Scientist: The target is a restriction endonuclease domain-containing protein from Nitrospirota.

Target sequence: MSTITREAGIQTLHDQVVSLVAQRWAKTVPSKVTINTDAERTRWAASDRSYPDVVGWSLSAGRNTIEWIAEVETEESLSEPDTQSRWREDAVLGVPFYLFVPKGHRETAQKLAAITGVTLNCVYEYFFLNATFQLS

Starting nanobody, numbered sequentially along its chain: QVQLVESGGGLVQAGGSLRLSCAASGITFSLSFMAWYRQDPGKQRALVARISTIGNTDYDDSVKGRFTISRDNAKNTVHLQMNSLKPEDTAVYYCNAADMMGFEPYWGQGTQVTVSS

Structure prediction before any mutation:
């Protein structure tokens, strides 16, 4: 059960995109896919680490092996200072790291990743066309 | 346009071996999950083996220890080595690719594997 923080238009958009990404990839990619959509992060027992927005796990029952991760950013979060430290924490996992940003912001995200020293396996742009979720 | 082209199927006696190959084009292969599925008549396709973008493998319990999935990112190919074949392994085998860019997985045309008693 996830804890929902106060709804703001921005948090609602973020959580919506996380869910849509996870649904698409759970149908497409042969991984077990989980999401983390609340702002109140469950920390790992020995660290202050936040869980990534979307996590892909191996299909093996009883295994806790992360195979890939994804983060969803909004226009607002891309300009926030804590975004770089979140990406650094994610990169420590040593698995493929995918990023979702609003349409028009791919290059901004790539520049920020370079400054941060993080390798992104792919940066996707998202948008809604006629209320339909789109990726590019 | 994505193409997945399977080869290596055929008729083999029980206890024998086959090596299936799948050549992929039109995808970013190194960023794709690759898998082999099987389809029995009247049934849905079922996962046989998968290999992640970083090389982690998973197998259906019925083939563990007998089948090995592998990938060659330089040649854009995935393979299924099928050893100690049994008549119940008889099925159409499909190559499957899941590109993280895509909206749906890609499928090959299928290759028949028939294992006689």
């Amino acid at each position: 059960m996830s804890t929902i923080t106060r709804e703001a238009g921005i948090q609602t958009l973020h959580d919506q995109v996380v869910s849509l990404v996870a649904q698409r990839w759970a149908k497409t990619v042969p991984s077990k896919v989980t999401i983390n959509t609340d702002a109140e992060r469950t920390r790992w027992a020995a660290s202050d680490r936040s869980y990534p927005d979307v996590v892909g796990w191996s299909l093996s029952a009883g295994r806790n092996t992360i195979e890939w991760i994804a983060e969803v950013e909004t226009e607002e979060s891309l300009s926030e200072p804590d975004t770089q430290s979140r990406w650094r924490e994610d990169a420590v996992l040593g698995v493929p790291f995918y990023l979702f940003v609003p349409k028009g912001h791919r290059e901004t995200a790539q520049k920020l990743a370079a400054i941060t020293g993080v390798t992104l396996n792919c940066v996707y742009e998202y948008f809604f066309l006629n209320a339909t979720f789109q990726l590019s | 346009q994505v193409q997945l082209v399977e080869s290596g199927g055929g008729l083999v006696q029980a206890g024998g071996s086959l090596r299936l190959s799948c050549a992929a084009s039109g995808i970013t292969f190194s960023l794709s999950f690759m898998a082999w599925y099987r389809q029995d008549p009247g049934k849905q396709r079922a996962l046989v083996a998968r290999i992640s973008t970083i090389g982690n493998t998973d197998y259906d319990d019925s083939v563990k220890g007998r089948f090995t999935i592998s990938r060659d990112n330089a040649k854009n190919t995935v393979h299924l080595q099928m050893n100690s074949l049994k008549p119940e392994d008889t099925a159409v085998y499909y190559c499957n690719a899941a590109d993280m860019m895509g909206f749906e997985p890609y499928w090959g045309q299928g290759t028949q594997v028939t294992v006689s008693s």

Colleague: All structures and binding changes here are computed predictions, not measurements.

Scientist: Does binding go down after swapping the binder's methionine 100 to valine?

Colleague: Yes, predicted binding drops. In CDR3, Met100 rests against the target's Trp25, Val29, Trp68 and Tyr98, and its backbone hydrogen-bonds to target Tyr124. The variant has no reliable pose, but valine is probably too short for that aromatic patch.

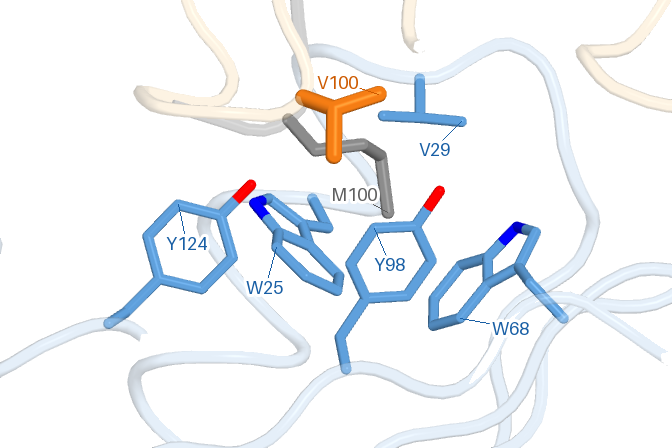
Methionine 100 (gray) to valine (orange), overlaid on the parent's pose, with target Trp25, Val29, Trp68, Tyr98 and Tyr124 in blue. Dashes in these pictures mark polar contacts in a single prediction; some don't hold up in repeat predictions, and the text doesn't count them.

Scientist: Would you expect aspartate 58 to tyrosine to loosen the binder's hold?

Colleague: Yes, the modelled hold loosens. Asp58 in CDR2 hydrogen-bonds to the target's Ser60 and Leu59 backbone, despite the like charge of target Glu67 nearby. Tyrosine leaves the placement uncertain; its ring may not suit this loop.

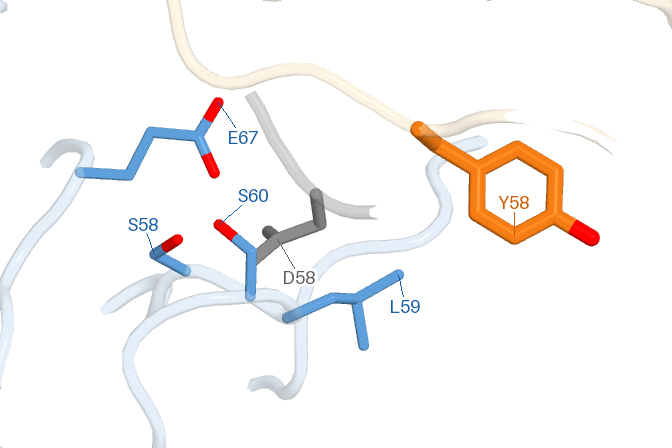
Aspartate 58 to tyrosine, beside target Leu59, Ser60 and Glu67.

Scientist: With phenylalanine 33 to tyrosine, would the binder hold more firmly?

Colleague: Yes, it is predicted to, and this becomes the parent. The CDR1 ring still meets the target's Val29, Pro30 and Trp68, and now touches its Ser31 and hydrogen-bonds to its Glu67 and Trp68. The hydroxyl seems to add polar partners without sacrificing packing. Binder Leu31 also reaches target Tyr98.

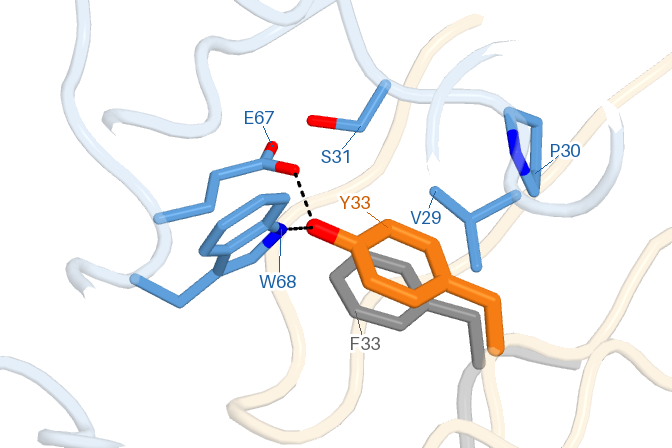
Phenylalanine 33 to tyrosine, with target Val29, Pro30, Ser31, Glu67 and Trp68.

Scientist: On this parent, does methionine 100 to threonine lower binding?

Colleague: Yes, computed binding falls sharply, with no dependable pose. Threonine is short and branched like valine, and also polar, so it likely makes a poor partner for the target's Trp25, Trp68 and Tyr98.

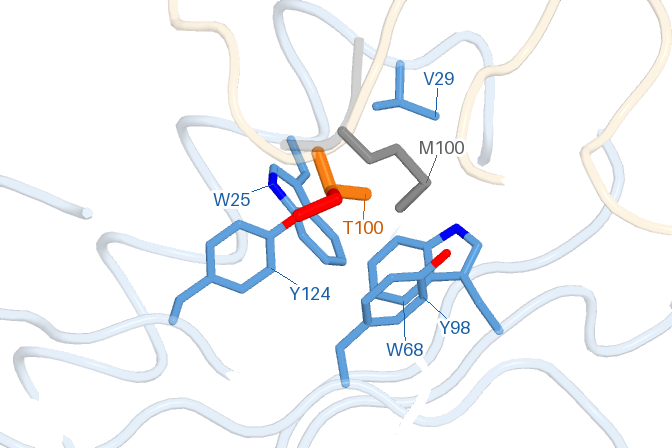
Methionine 100 to threonine, among target Trp25, Val29, Trp68 and Tyr98.

Scientist: Would aspartate 58 to glutamate loosen the binder's grip?

Colleague: Yes, the predicted grip loosens. Aspartate bonds to the backbone of target Leu59 and Ser60, whereas glutamate only leans on that serine, perhaps because the longer chain misplaces the carboxylate. Binder Arg50 also loses its hydrogen bond to target Pro30 and its salt bridge to target Glu67.

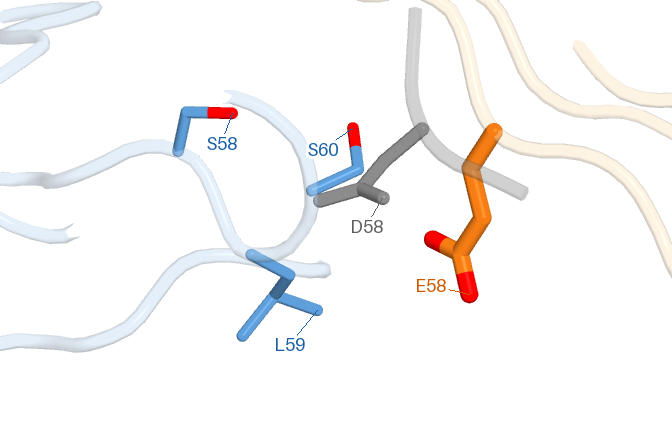
Aspartate 58 to glutamate, near target Ser58, Leu59 and Ser60.

Scientist: If the step were proline 105 to aspartate, would the binder hold more firmly?

Colleague: Yes, far more firmly in the model, and the swap is carried forward. The contacts don't explain why. Proline in CDR3 lies against target Thr28, which aspartate only grazes. Binder Ile54 gains contact with target Glu67, while binder Arg50 loses the same two interactions as in the previous step.

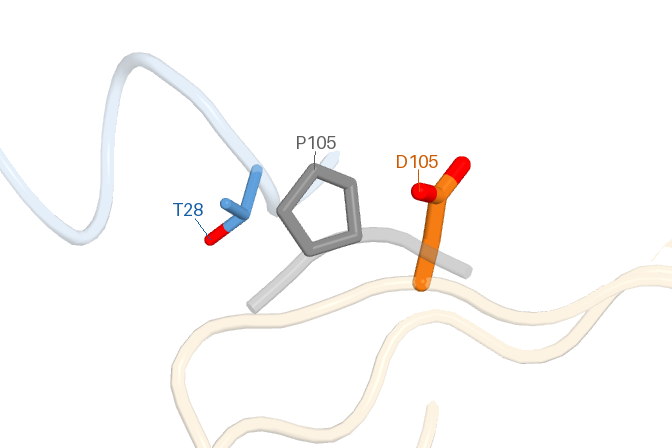
Proline 105 to aspartate, beside target Thr28.

Scientist: Does binding drop with the binder's phenylalanine 103 to leucine?

Colleague: Yes, predicted binding drops steeply. In the parent, this CDR3 ring nestles among the target's Arg24, Trp25, Phe100, Tyr124 and Leu135. The variant cannot be placed reliably; leucine is hydrophobic but may lack the broad, flat surface needed here.

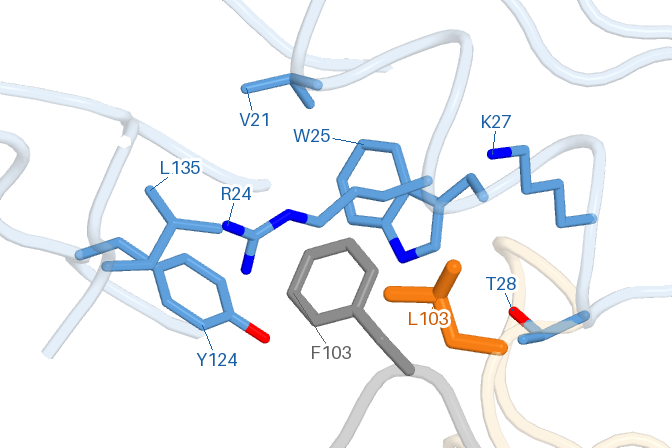
Phenylalanine 103 to leucine, overlaid on the parent's pose, with target Arg24, Trp25, Tyr124 and Leu135.

Scientist: Would you expect leucine 31 to isoleucine to weaken the binder's hold?

Colleague: Yes, the expected hold is much weaker. Leu31 in CDR1 fits against the target's Pro96, Tyr98 and Asn121. Isoleucine branches closer to the backbone, which might spoil that fit, though there is no trustworthy pose to check.

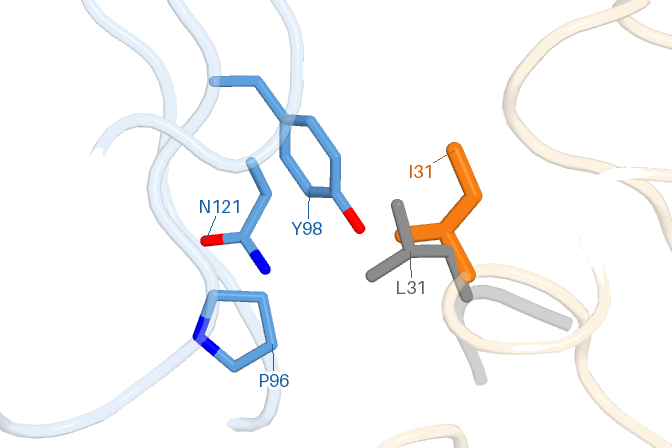
Leucine 31 to isoleucine, with target Pro96, Tyr98 and Asn121.

Scientist: Would phenylalanine 103 to tyrosine give the binder a firmer grip?

Colleague: No, the modelled grip is far weaker and the pose unresolved. The hydroxyl may crowd the largely hydrophobic pocket around target Phe100 and Leu135, or be buried without a partner. The swap that helps at binder position 33 does not transfer here.

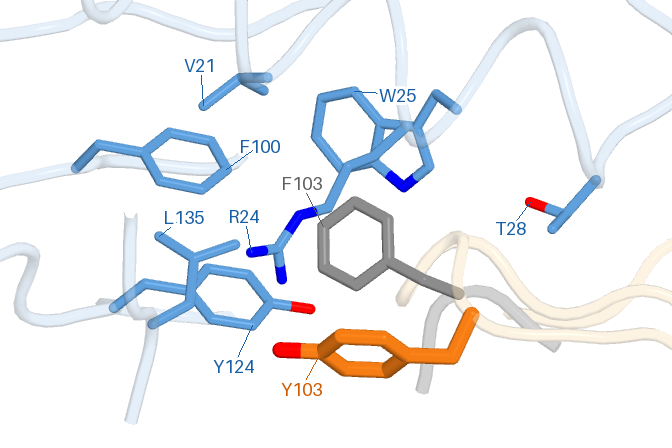
Phenylalanine 103 to tyrosine, overlaid on the parent's pose, among target Trp25, Phe100, Tyr124 and Leu135.

Scientist: After the binder's tyrosine 33 to tryptophan, does binding go down?

Colleague: Yes, a large fall is predicted. Tryptophan still touches the target's Val29, Pro30 and Glu67, but tyrosine's hydrogen bonds to target Ser31, Glu67 and Trp68 vanish. Binder Met101 and Phe103 also lose interactions with target Tyr124, suggesting that the bigger ring shifts CDR3.

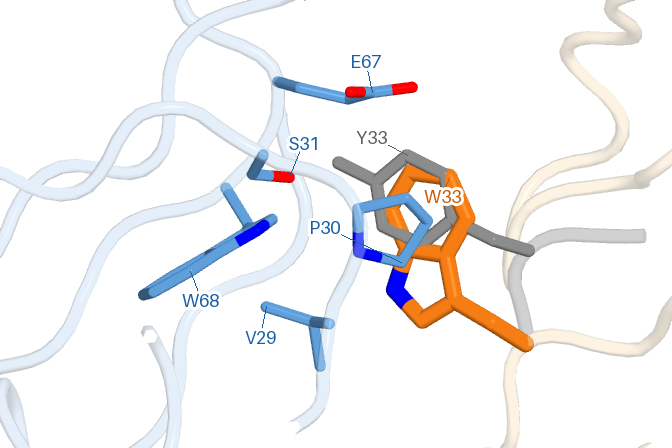
Tyrosine 33 to tryptophan, with target Val29, Pro30, Ser31, Glu67 and Trp68.

Scientist: Would threonine 53 to proline, together with aspartate 105 to glycine, loosen the binder's hold?

Colleague: Yes, the computed hold loosens greatly. Thr53 in CDR2 skims target Glu67 and Pro96, and proline skims only the latter. Glycine gives up aspartate's light touch on target Thr28, and contacts elsewhere are both gained and lost. Proline restricts a backbone and glycine frees it, so loop shape may matter, but neither swap can be blamed alone.

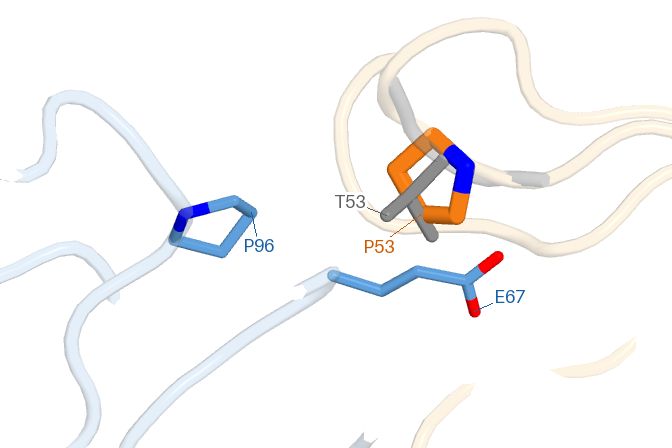
Threonine 53 to proline, near target Glu67 and Pro96.

Scientist: With asparagine 56 to serine, would the binder hold more firmly?

Colleague: No, its predicted hold is about the same, so the parent keeps asparagine. Both residues hydrogen-bond from CDR2 to target Glu67, which probably explains the tolerance. A few added contacts bring no clear benefit.

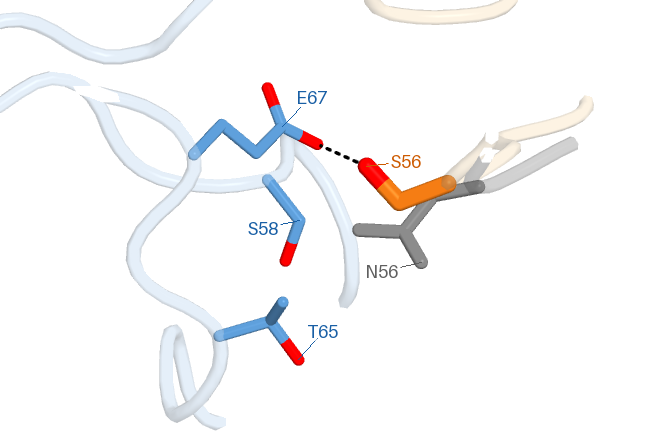
Asparagine 56 to serine, with target Ser58, Thr65 and Glu67.

Scientist: Does binding go down with the binder's tyrosine 33 to lysine plus aspartate 58 to leucine?

Colleague: Yes, modelled binding falls heavily, and no credible pose emerges. In this parent Asp58 only brushes target Ser60, while Tyr33 both packs and hydrogen-bonds at target Glu67 and Trp68. Losing the tyrosine seems the likelier cause, but this step doesn't separate the two.

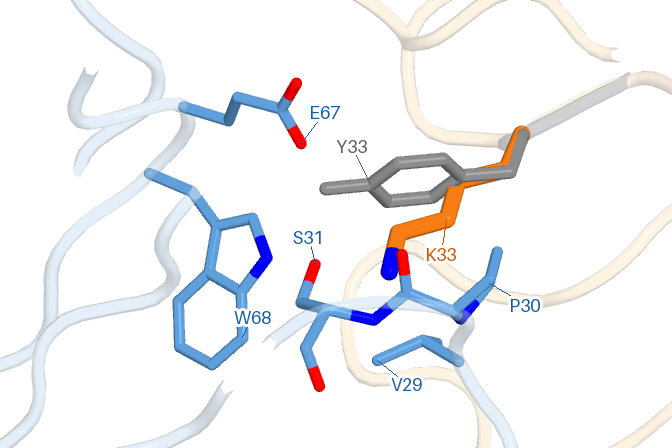
Tyrosine 33 to lysine, overlaid on the parent's pose, with target Val29, Pro30, Glu67 and Trp68.

Scientist: Would you expect tyrosine 33 to valine to loosen the binder's grip?

Colleague: Yes, the predicted grip is far looser. The pose is uncertain, but valine has neither a ring to span target Val29, Pro30 and Trp68 nor a hydroxyl for target Glu67, so both roles are probably lost.

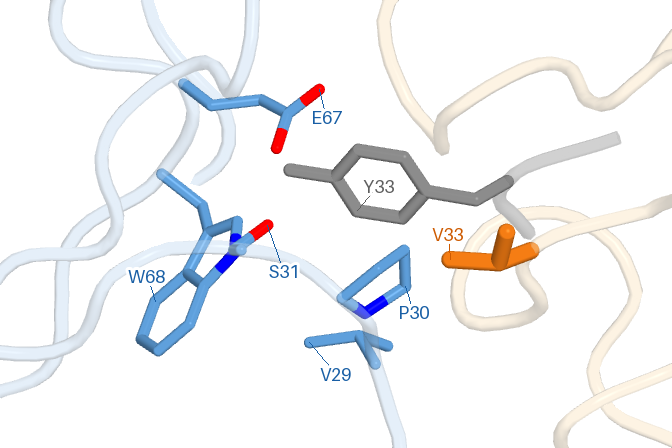
Tyrosine 33 to valine, beside target Val29, Pro30, Glu67 and Trp68.

Scientist: Would the binder hold more firmly with glutamate 104 to tyrosine?

Colleague: No, far less firmly in the model, with no settled placement. Glu104 in CDR3 hardly reaches target Thr28, so its contacts don't account for the loss.

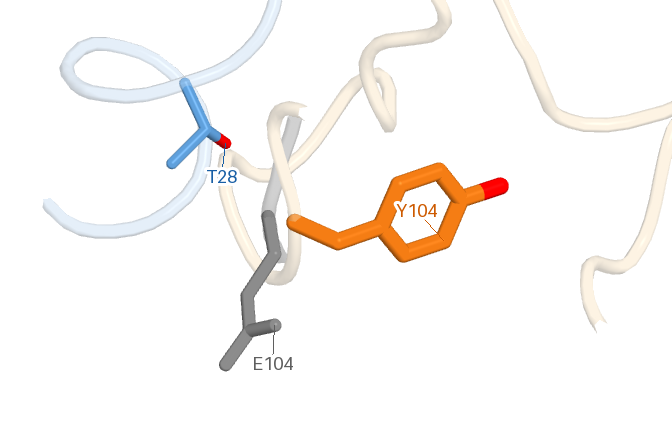
Glutamate 104 to tyrosine, overlaid on the parent's pose, near target Thr28.

Scientist: Does binding go down after the binder's glycine 102 to arginine and glutamate 104 to lysine?

Colleague: No, predicted binding goes up, and both swaps are kept. Arginine grazes target Tyr124, where glycine has no lasting contact, and lysine brushes target Thr28 as glutamate does. Binder Met100 loses its backbone bond to target Tyr124. These contacts leave the gain unexplained; a more positive or reshaped CDR3 might help, but neither swap earns the credit alone.

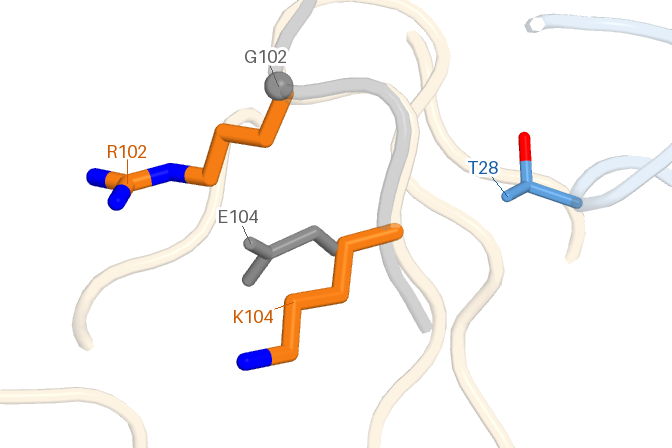
Glycine 102 to arginine and glutamate 104 to lysine, with target Thr28.

Scientist: Which design is best overall?

Colleague: The one combining phenylalanine 33 to tyrosine, proline 105 to aspartate, glycine 102 to arginine and glutamate 104 to lysine. It is predicted to bind far better than the start, through a confidently modelled interface.

Final sequence: QVQLVESGGGLVQAGGSLRLSCAASGITFSLSYMAWYRQDPGKQRALVARISTIGNTDYDDSVKGRFTISRDNAKNTVHLQMNSLKPEDTAVYYCNAADMMRFKDYWGQGTQVTVSS

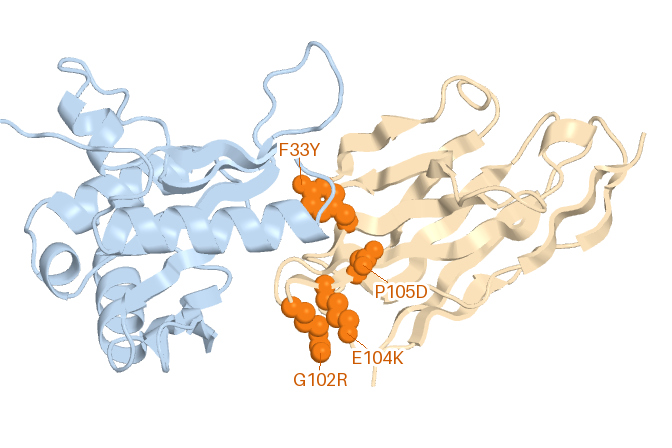
The final complex, with the target pale blue, the binder pale orange and the changed side chains as orange spheres.

Scientist: What does this target want from a binder?

Colleague: The predictions favor closely fitted hydrophobic side chains. Binder position 100 suits a long, flexible methionine against target Trp25, Trp68 and Tyr98. Position 103 suits an unsubstituted phenyl ring beside target Phe100 and Leu135, and position 31 a leucine against target Pro96.

They also favor hydrogen-bond donors facing target Glu67: tyrosine at binder position 33, supplying both ring and hydroxyl, and a small polar asparagine or serine at 56. At the edge, they prefer the binder's Asp105 and its Arg102 and Lys104 pair, for reasons that remain unclear.

They disfavor short, branched residues at binder position 100, tryptophan or valine at 33, glutamate or tyrosine at 58, and tyrosine at 104. At 31 and 103, even the conservative swaps tried carry a large predicted cost.